# Fitting a minibinder to a DUF5615 family PIN-like protein

How does a small protein cover a surface where oily side chains lie among charged ones? This site on a DUF5615 family PIN-like protein from Bacteroidota mixes aromatic rings and leucines with acidic groups and a stretch of strand backbone. A binder has to shield the greasy parts from water while leaving the polar parts with partners.

The target sequence is: MPILFDQNISYRVLNLISTEFPDATHVRLIGLTDFNDYQIFMHARREDFEAIVTLDEDFSLLQLEHKAPPKIIWLRTGNCSTAILAQILLDNADLIRQFLNDETFDCLEIFK

The starting binder, 78 residues long, is: MLEEYENITLEEFIEILKEFKKEGRYRSSEGFEELIELLENAKEYPPEEAKEAILEVAKKLGGIGFVLYQIFKKVFEQ

Predicted structure:
């Protein structure tokens, strides 16, 4: 199942990572731009998204309260360009796939 | 990210954890202390005996815990 990018990440990242994450989508592309974080989280659960990718802590806190699914991929990269963010995701594609298939851990933090 | 930790020793892993603790940007310094203690004790015994305790501590560390557990497995694959 796909991963869902939060609105604070540019949807332009999708084209840059498509070789490793062809099924990834973004809140802007599926009509969720007016949703708050809770609504996005619960939508991801309802629609069987594997994970939400985000730049901030808020989704990990929602997951602590409401449990997985979805998993959370928290990019703790700081402010960086879409191109740098895409490269971080591509460099960690195997780690991310291992994480998505893991049955024990529900949150992954990635640092620059 | 995991590639830079290929072929590290148990002692090198313990030093990396001490550096993560000093950085202070993770939620639980107590979790890092607990993990370091478990790994220090694991020098004396096969890692299988420590594995469950290490996993439980890694789960408390939040999202970095998955990364640290993958590194732990690589250290003990050697």

All structures and binding effects here come from a model, with nothing measured in an assay. Each round edits the current lead, the best binder so far.

## 1. What do M1Y+G63L+Y69M do together?

Predicted affinity is lower, so the starting design remains the current lead. In that design, the backbones of loop residues M1 and G63 hydrogen-bond to the target's N92 and E109 respectively, and Y69 in helix 4 rests against its F105. The variant cannot be placed reliably, and no single edit can be blamed.

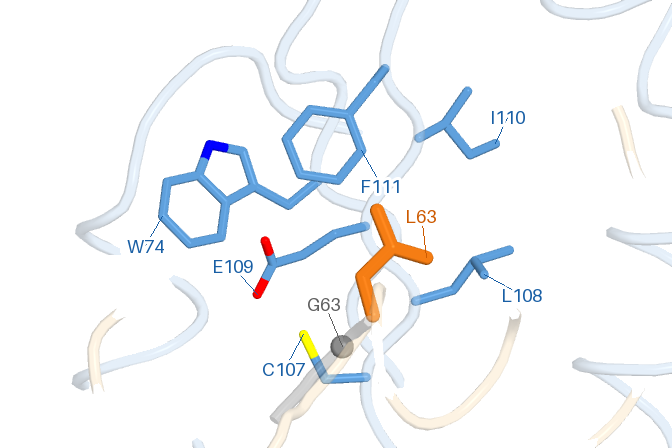
G63L, overlaid on the earlier design's pose, with the old residue gray, the new one orange and target residues including W74, C107 and E109 blue. The close-ups each come from a single predicted structure, whose polar contacts are dashed; the text goes by what most predictions agree on, which may be fewer bonds.

## 2. How does G63W fare alone?

It is predicted to bind worse and is dropped. Glycine's backbone bonds to the target's E109 give way to an uncertain binding mode. A loop this close to the target's strand may have no room for tryptophan.

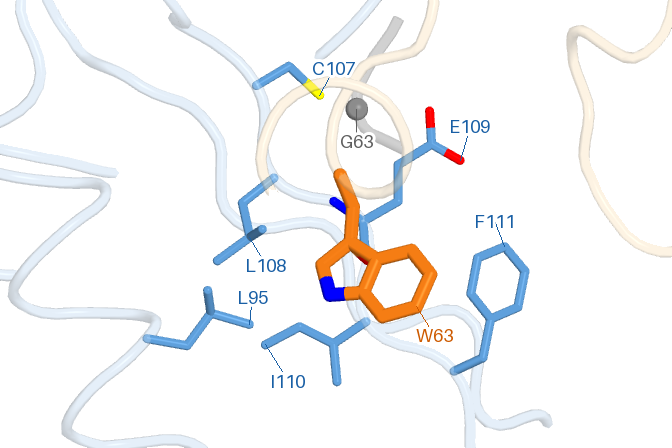
G63W beside target residues C107 through F111.

## 3. Does A58L make a difference?

It is predicted to be tolerated, with no real gain, and is not kept. Alanine and leucine at this helix 3 position both touch the target's F105. Elsewhere, binder Y26 leaves target F111 and binder R27 loses its salt bridge to target E57, at no evident net cost.

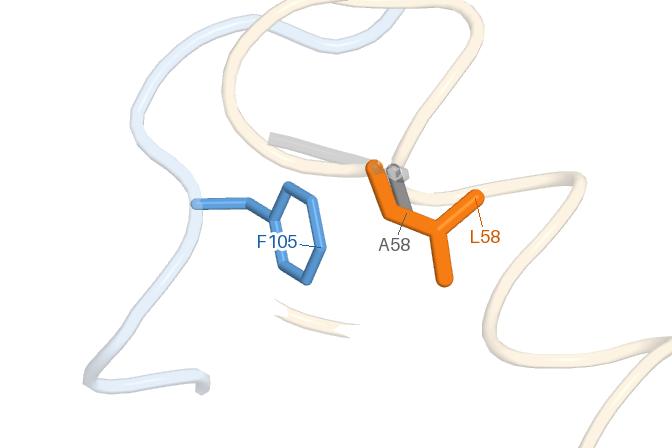
A58L next to the target's F105.

## 4. What follows from G63P?

Predicted affinity is far higher, making this the current lead. Proline keeps a backbone-to-backbone hydrogen bond with the target's E109, gives up glycine's other bond to it, and settles against the target's W74 and C107. The compact ring probably fills space while stiffening the loop. Binder R25 also gains a salt bridge to target E109, though near the positive target R76, and target F111 trades binder Y26 for M1.

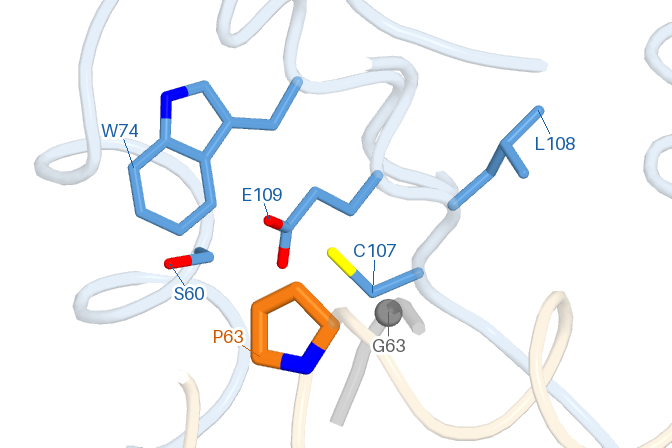
G63P with the target's W74, C107 and E109.

## 5. What happens with L2Q?

The variant scores far below the current lead and is discarded. L2, in the binder's opening loop, lies against the target's L95, whereas the glutamine version finds no dependable placement. A polar amide is presumably a poor substitute in a contact between leucines.

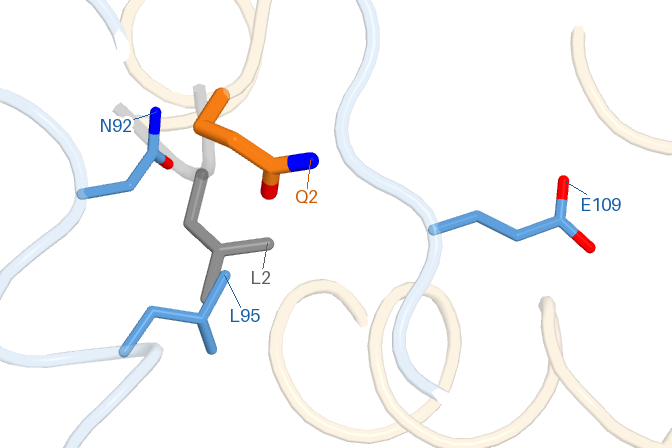
L2Q near the target's N92, L95 and E109.

## 6. How does I14V+P63G+F66H compare?

It is predicted to bind far worse and is set aside. I14 in helix 1 has no lasting target contact, but P63 meets the target's W74 and C107, and F66 in helix 4 nestles among its L95, Q98, F99, D102, F105 and L108. The variant's position is uncertain. Disturbing those nonpolar contacts is a plausible cause, though this round cannot separate the edits.

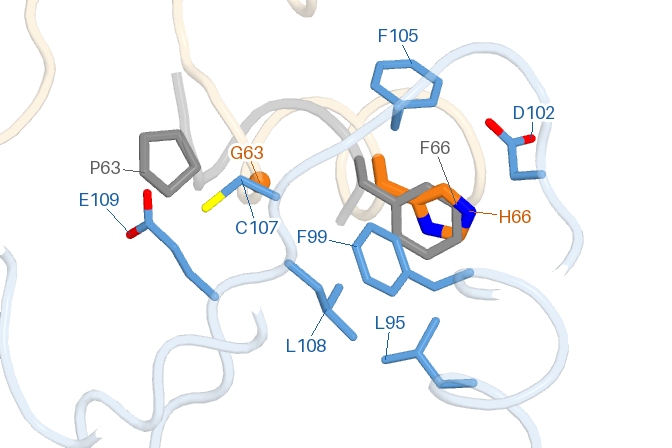
F66H and P63G with target residues including L95, F99, F105 and C107.

## 7. What does L55K+E56R+A58F do in helix 3?

The combination is predicted to be advantageous and becomes the current lead. K55 preserves leucine's contacts with the target's T104 and F105 and adds a salt bridge to its D102, as suits a long carbon chain with a charged tip. F58 offers target F105 an aromatic ring in place of a methyl group, while position 56 has no steady contact before or after. Binder K59 also gains bonds to the target's D106 and T104 backbone. Credit cannot be divided from this round alone.

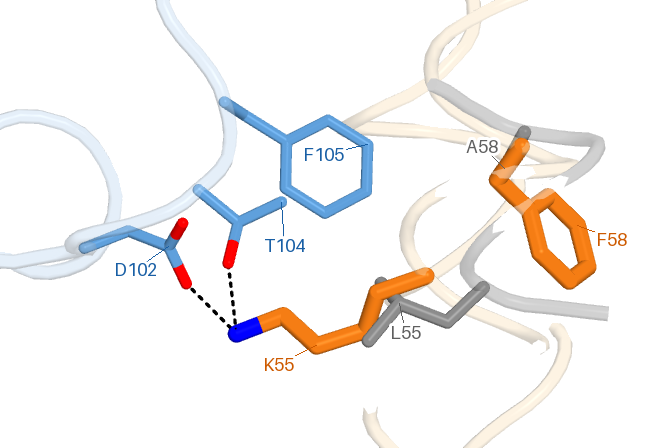
L55K and A58F beside the target's D102, T104 and F105.

## 8. Does L17M matter?

It scores above the current lead and is carried forward. Neither leucine nor methionine at this helix 1 position holds a contact with the target, so the contacts do not explain the gain.

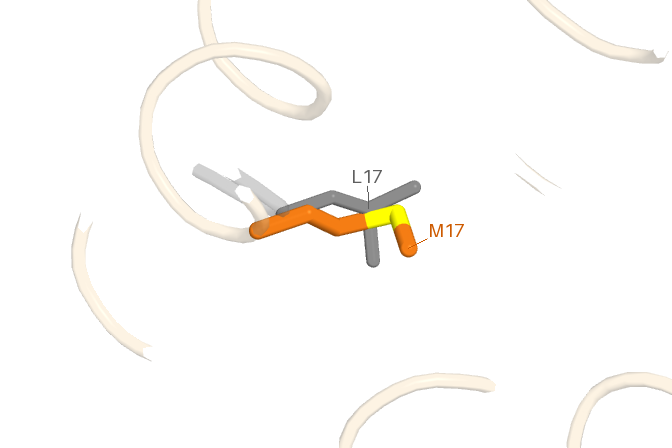
L17M, with no target residue near enough to draw.

## 9. Where does M1Q+F58A+P63G land?

Predicted affinity is far lower, and the edits are dropped. Q1 keeps the backbone bond to target N92 but exchanges methionine's nonpolar contacts with target I110 and F111 for a hydrogen bond to the F111 backbone. A58 still touches target F105, G63 loses target W74 and C107, and binder F20 and R25 lose contacts too. Less buried nonpolar surface may be the common thread.

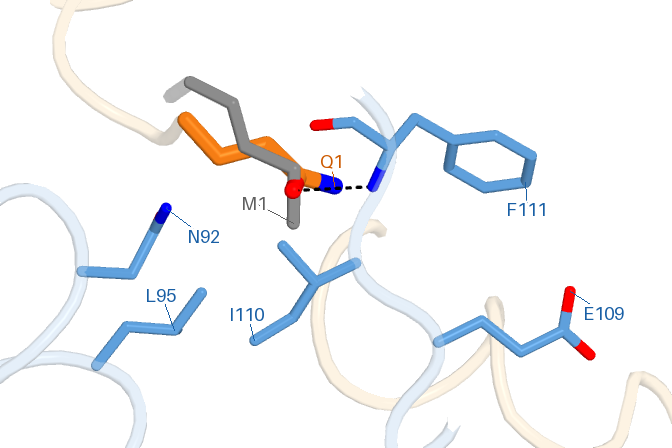
M1Q with target residues including N92, I110 and F111.

## 10. What does F58A do by itself?

It is predicted to be very damaging, so F58 stays. Alanine still reaches the target's F105, but presumably covers much less of the ring. Binder F20, R25 and E52 also lose their respective contacts with target F111, E109 and T104, suggesting that F58 helps seat the whole binder.

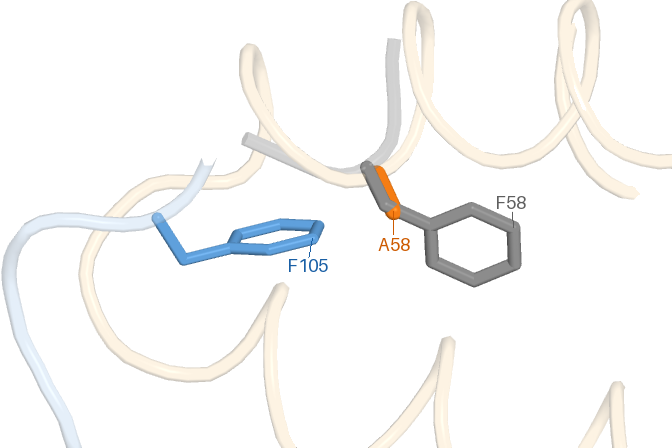
F58A next to the target's F105.

## 11. How does K55S+R56K+V67Y turn out?

This set scores far below the current lead and is not adopted. Serine cannot reproduce K55's salt bridge to target D102, R56 only grazes target T104, and tyrosine may crowd the spot where V67 in helix 4 meets target F111. With no trustworthy model of the complex, the cause remains open.

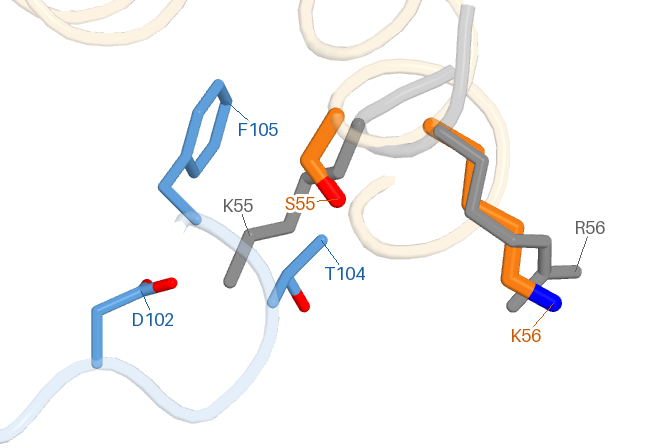
K55S and R56K near the target's D102, T104 and F105.

## 12. What is the effect of F66M?

The binder is predicted to bind far worse, and F66 is retained. Phenylalanine sits in the patch formed around the target's L95, F99, F105 and L108, while methionine yields no settled arrangement. Since both are hydrophobic, the patch seems to need the breadth and rigidity of a ring.

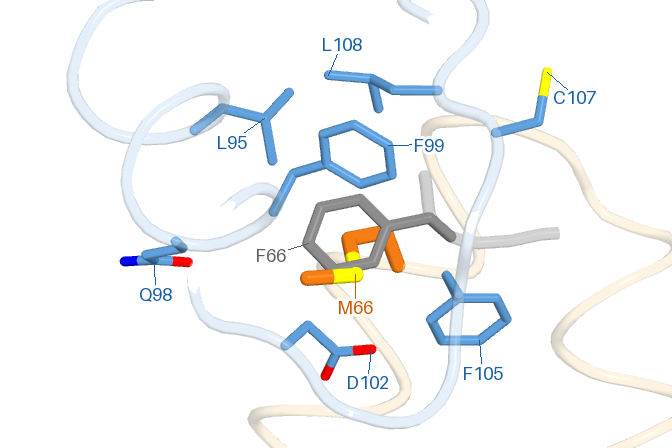
F66M among target residues including L95, F99, F105 and L108.

## 13. What about P63G alone?

Predicted affinity is far lower, so proline remains. Glycine keeps the backbone-to-backbone bond with the target's E109 but leaves its W74 and C107, and hydrogen bonds from binder M1, R27 and E52 disappear. Proline's value therefore appears to lie in its ring, through contact, rigidity or both.

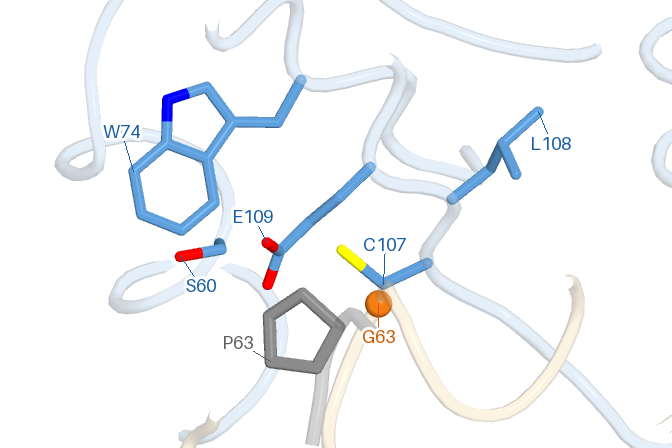
P63G with the target's W74, C107 and E109.

## 14. How does the binder respond to R25Y?

It is predicted to bind worse, and R25 stays. Tyrosine in this loop leans on the target's R76 and ends the close approach of positive charges, but forfeits the salt bridge to target E109. Binder P63 now touches E109 without its backbone bond, and binder E52 lets go of target T104. The lost polar bonds seem to outweigh the relief from repulsion.

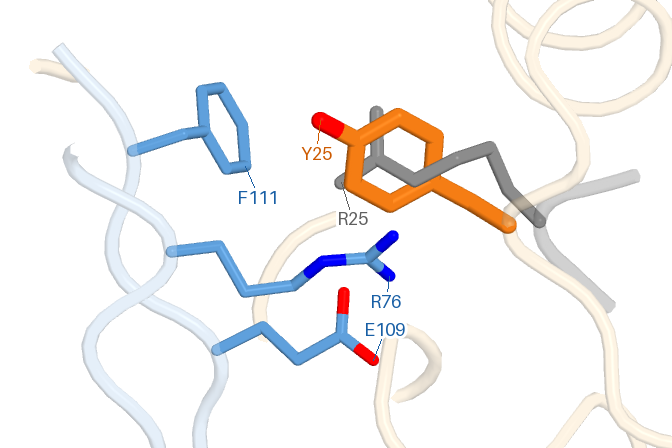
R25Y beside the target's R76, E109 and F111.

## 15. Does F20H change anything?

It scores about level with the current lead and is not kept. F20 in helix 1 rests on the target's F111, which histidine only brushes. This particular aromatic contact appears to contribute little.

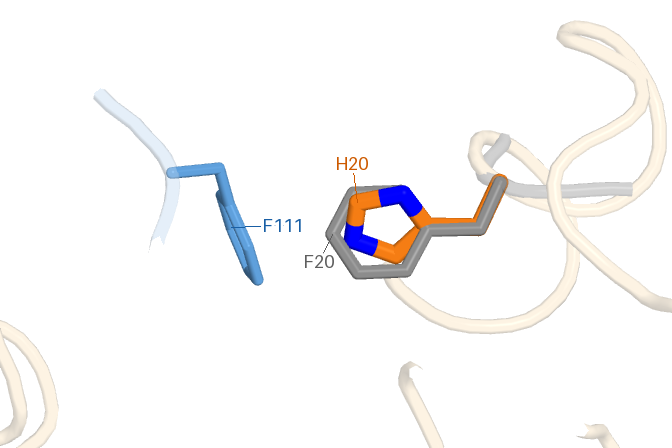
F20H near the target's F111.

## 16. What comes of R56H?

The edit is predicted to be tolerated, leaving the current lead in place. Histidine sits more fully against the target's T104 than arginine does, but this seemingly peripheral contact on helix 3 brings no clear benefit.

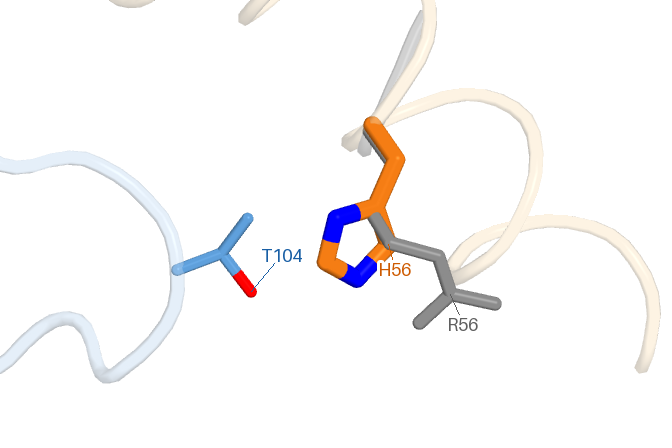
R56H next to the target's T104.

## 17. How does I64K fare?

It is predicted to be highly damaging and is rejected. I64 in helix 4 lies against the target's F111, and the lysine variant cannot be positioned with confidence. Although the target's acidic E109 is nearby, putting a charge into this nonpolar contact is probably too costly.

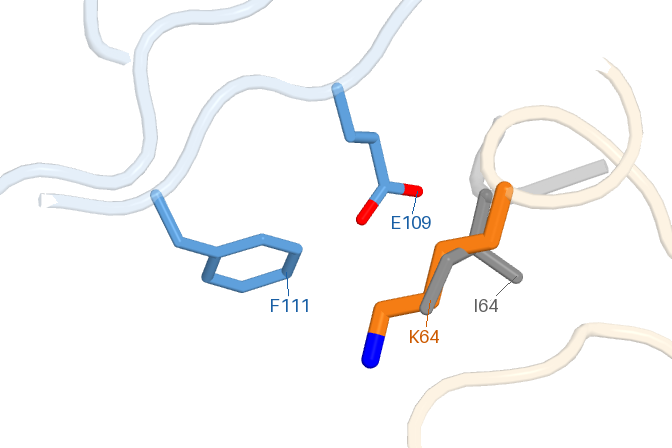
I64K with the target's E109 and F111.

## 18. What do F58H+P63L+G65L do together?

Predicted affinity is far lower, and none is carried forward. The edits replace the phenyl ring on target F105, the proline on target W74 and C107, and a helix 4 glycine that just skims F105. No reliable complex emerges, so lost contacts and new crowding cannot be told apart.

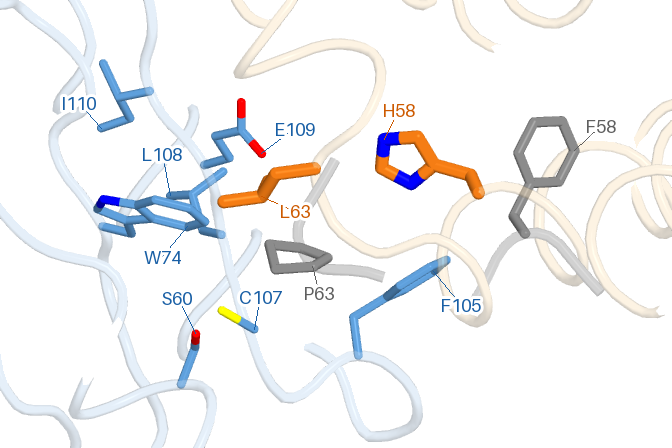
P63L and F58H, overlaid on the earlier design's pose, with target residues including W74, F105 and C107.

## Which design comes out on top?

The best is the design from round 8, which carries L17M+L55K+E56R+A58F+G63P. It is predicted to bind far better than the start, with a confidently modelled interface.

Its sequence is: MLEEYENITLEEFIEIMKEFKKEGRYRSSEGFEELIELLENAKEYPPEEAKEAIKRVFKKLGPIGFVLYQIFKKVFEQ

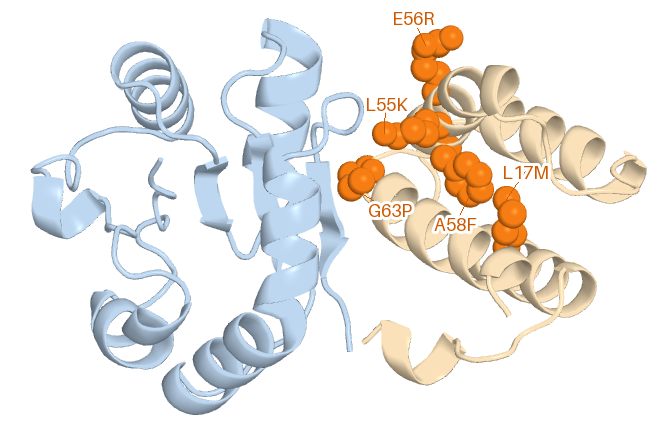
The whole final complex, with the target pale blue, the binder pale orange and side chains that differ from the start as orange spheres.

## What does this target want from a binder?

The predictions favor closely fitted nonpolar side chains. On the binder, that means phenylalanine at 58 against the target's F105, phenylalanine at 66 in the patch around its L95, F99 and L108, and proline at 63 against its W74 and C107, with a backbone bond to its E109. Binder L2 and I64 supply aliphatic cover for target L95 and F111 respectively.

Around this core, the predictions favor positive partners for the target's acids. Binder R25 pairs with target E109, and binder R27, K55 and K59 pair with target E57, D102 and D106, although only R25 is tested alone. Methionine is favored at binder position 17 for reasons the contacts do not reveal, and positions 20 and 56 accept histidine without gain.

The changes to avoid on the binder are glycine or tryptophan at 63, alanine at 58, methionine at 66, tyrosine at 25, and polar or charged replacements such as glutamine at 2 and lysine at 64.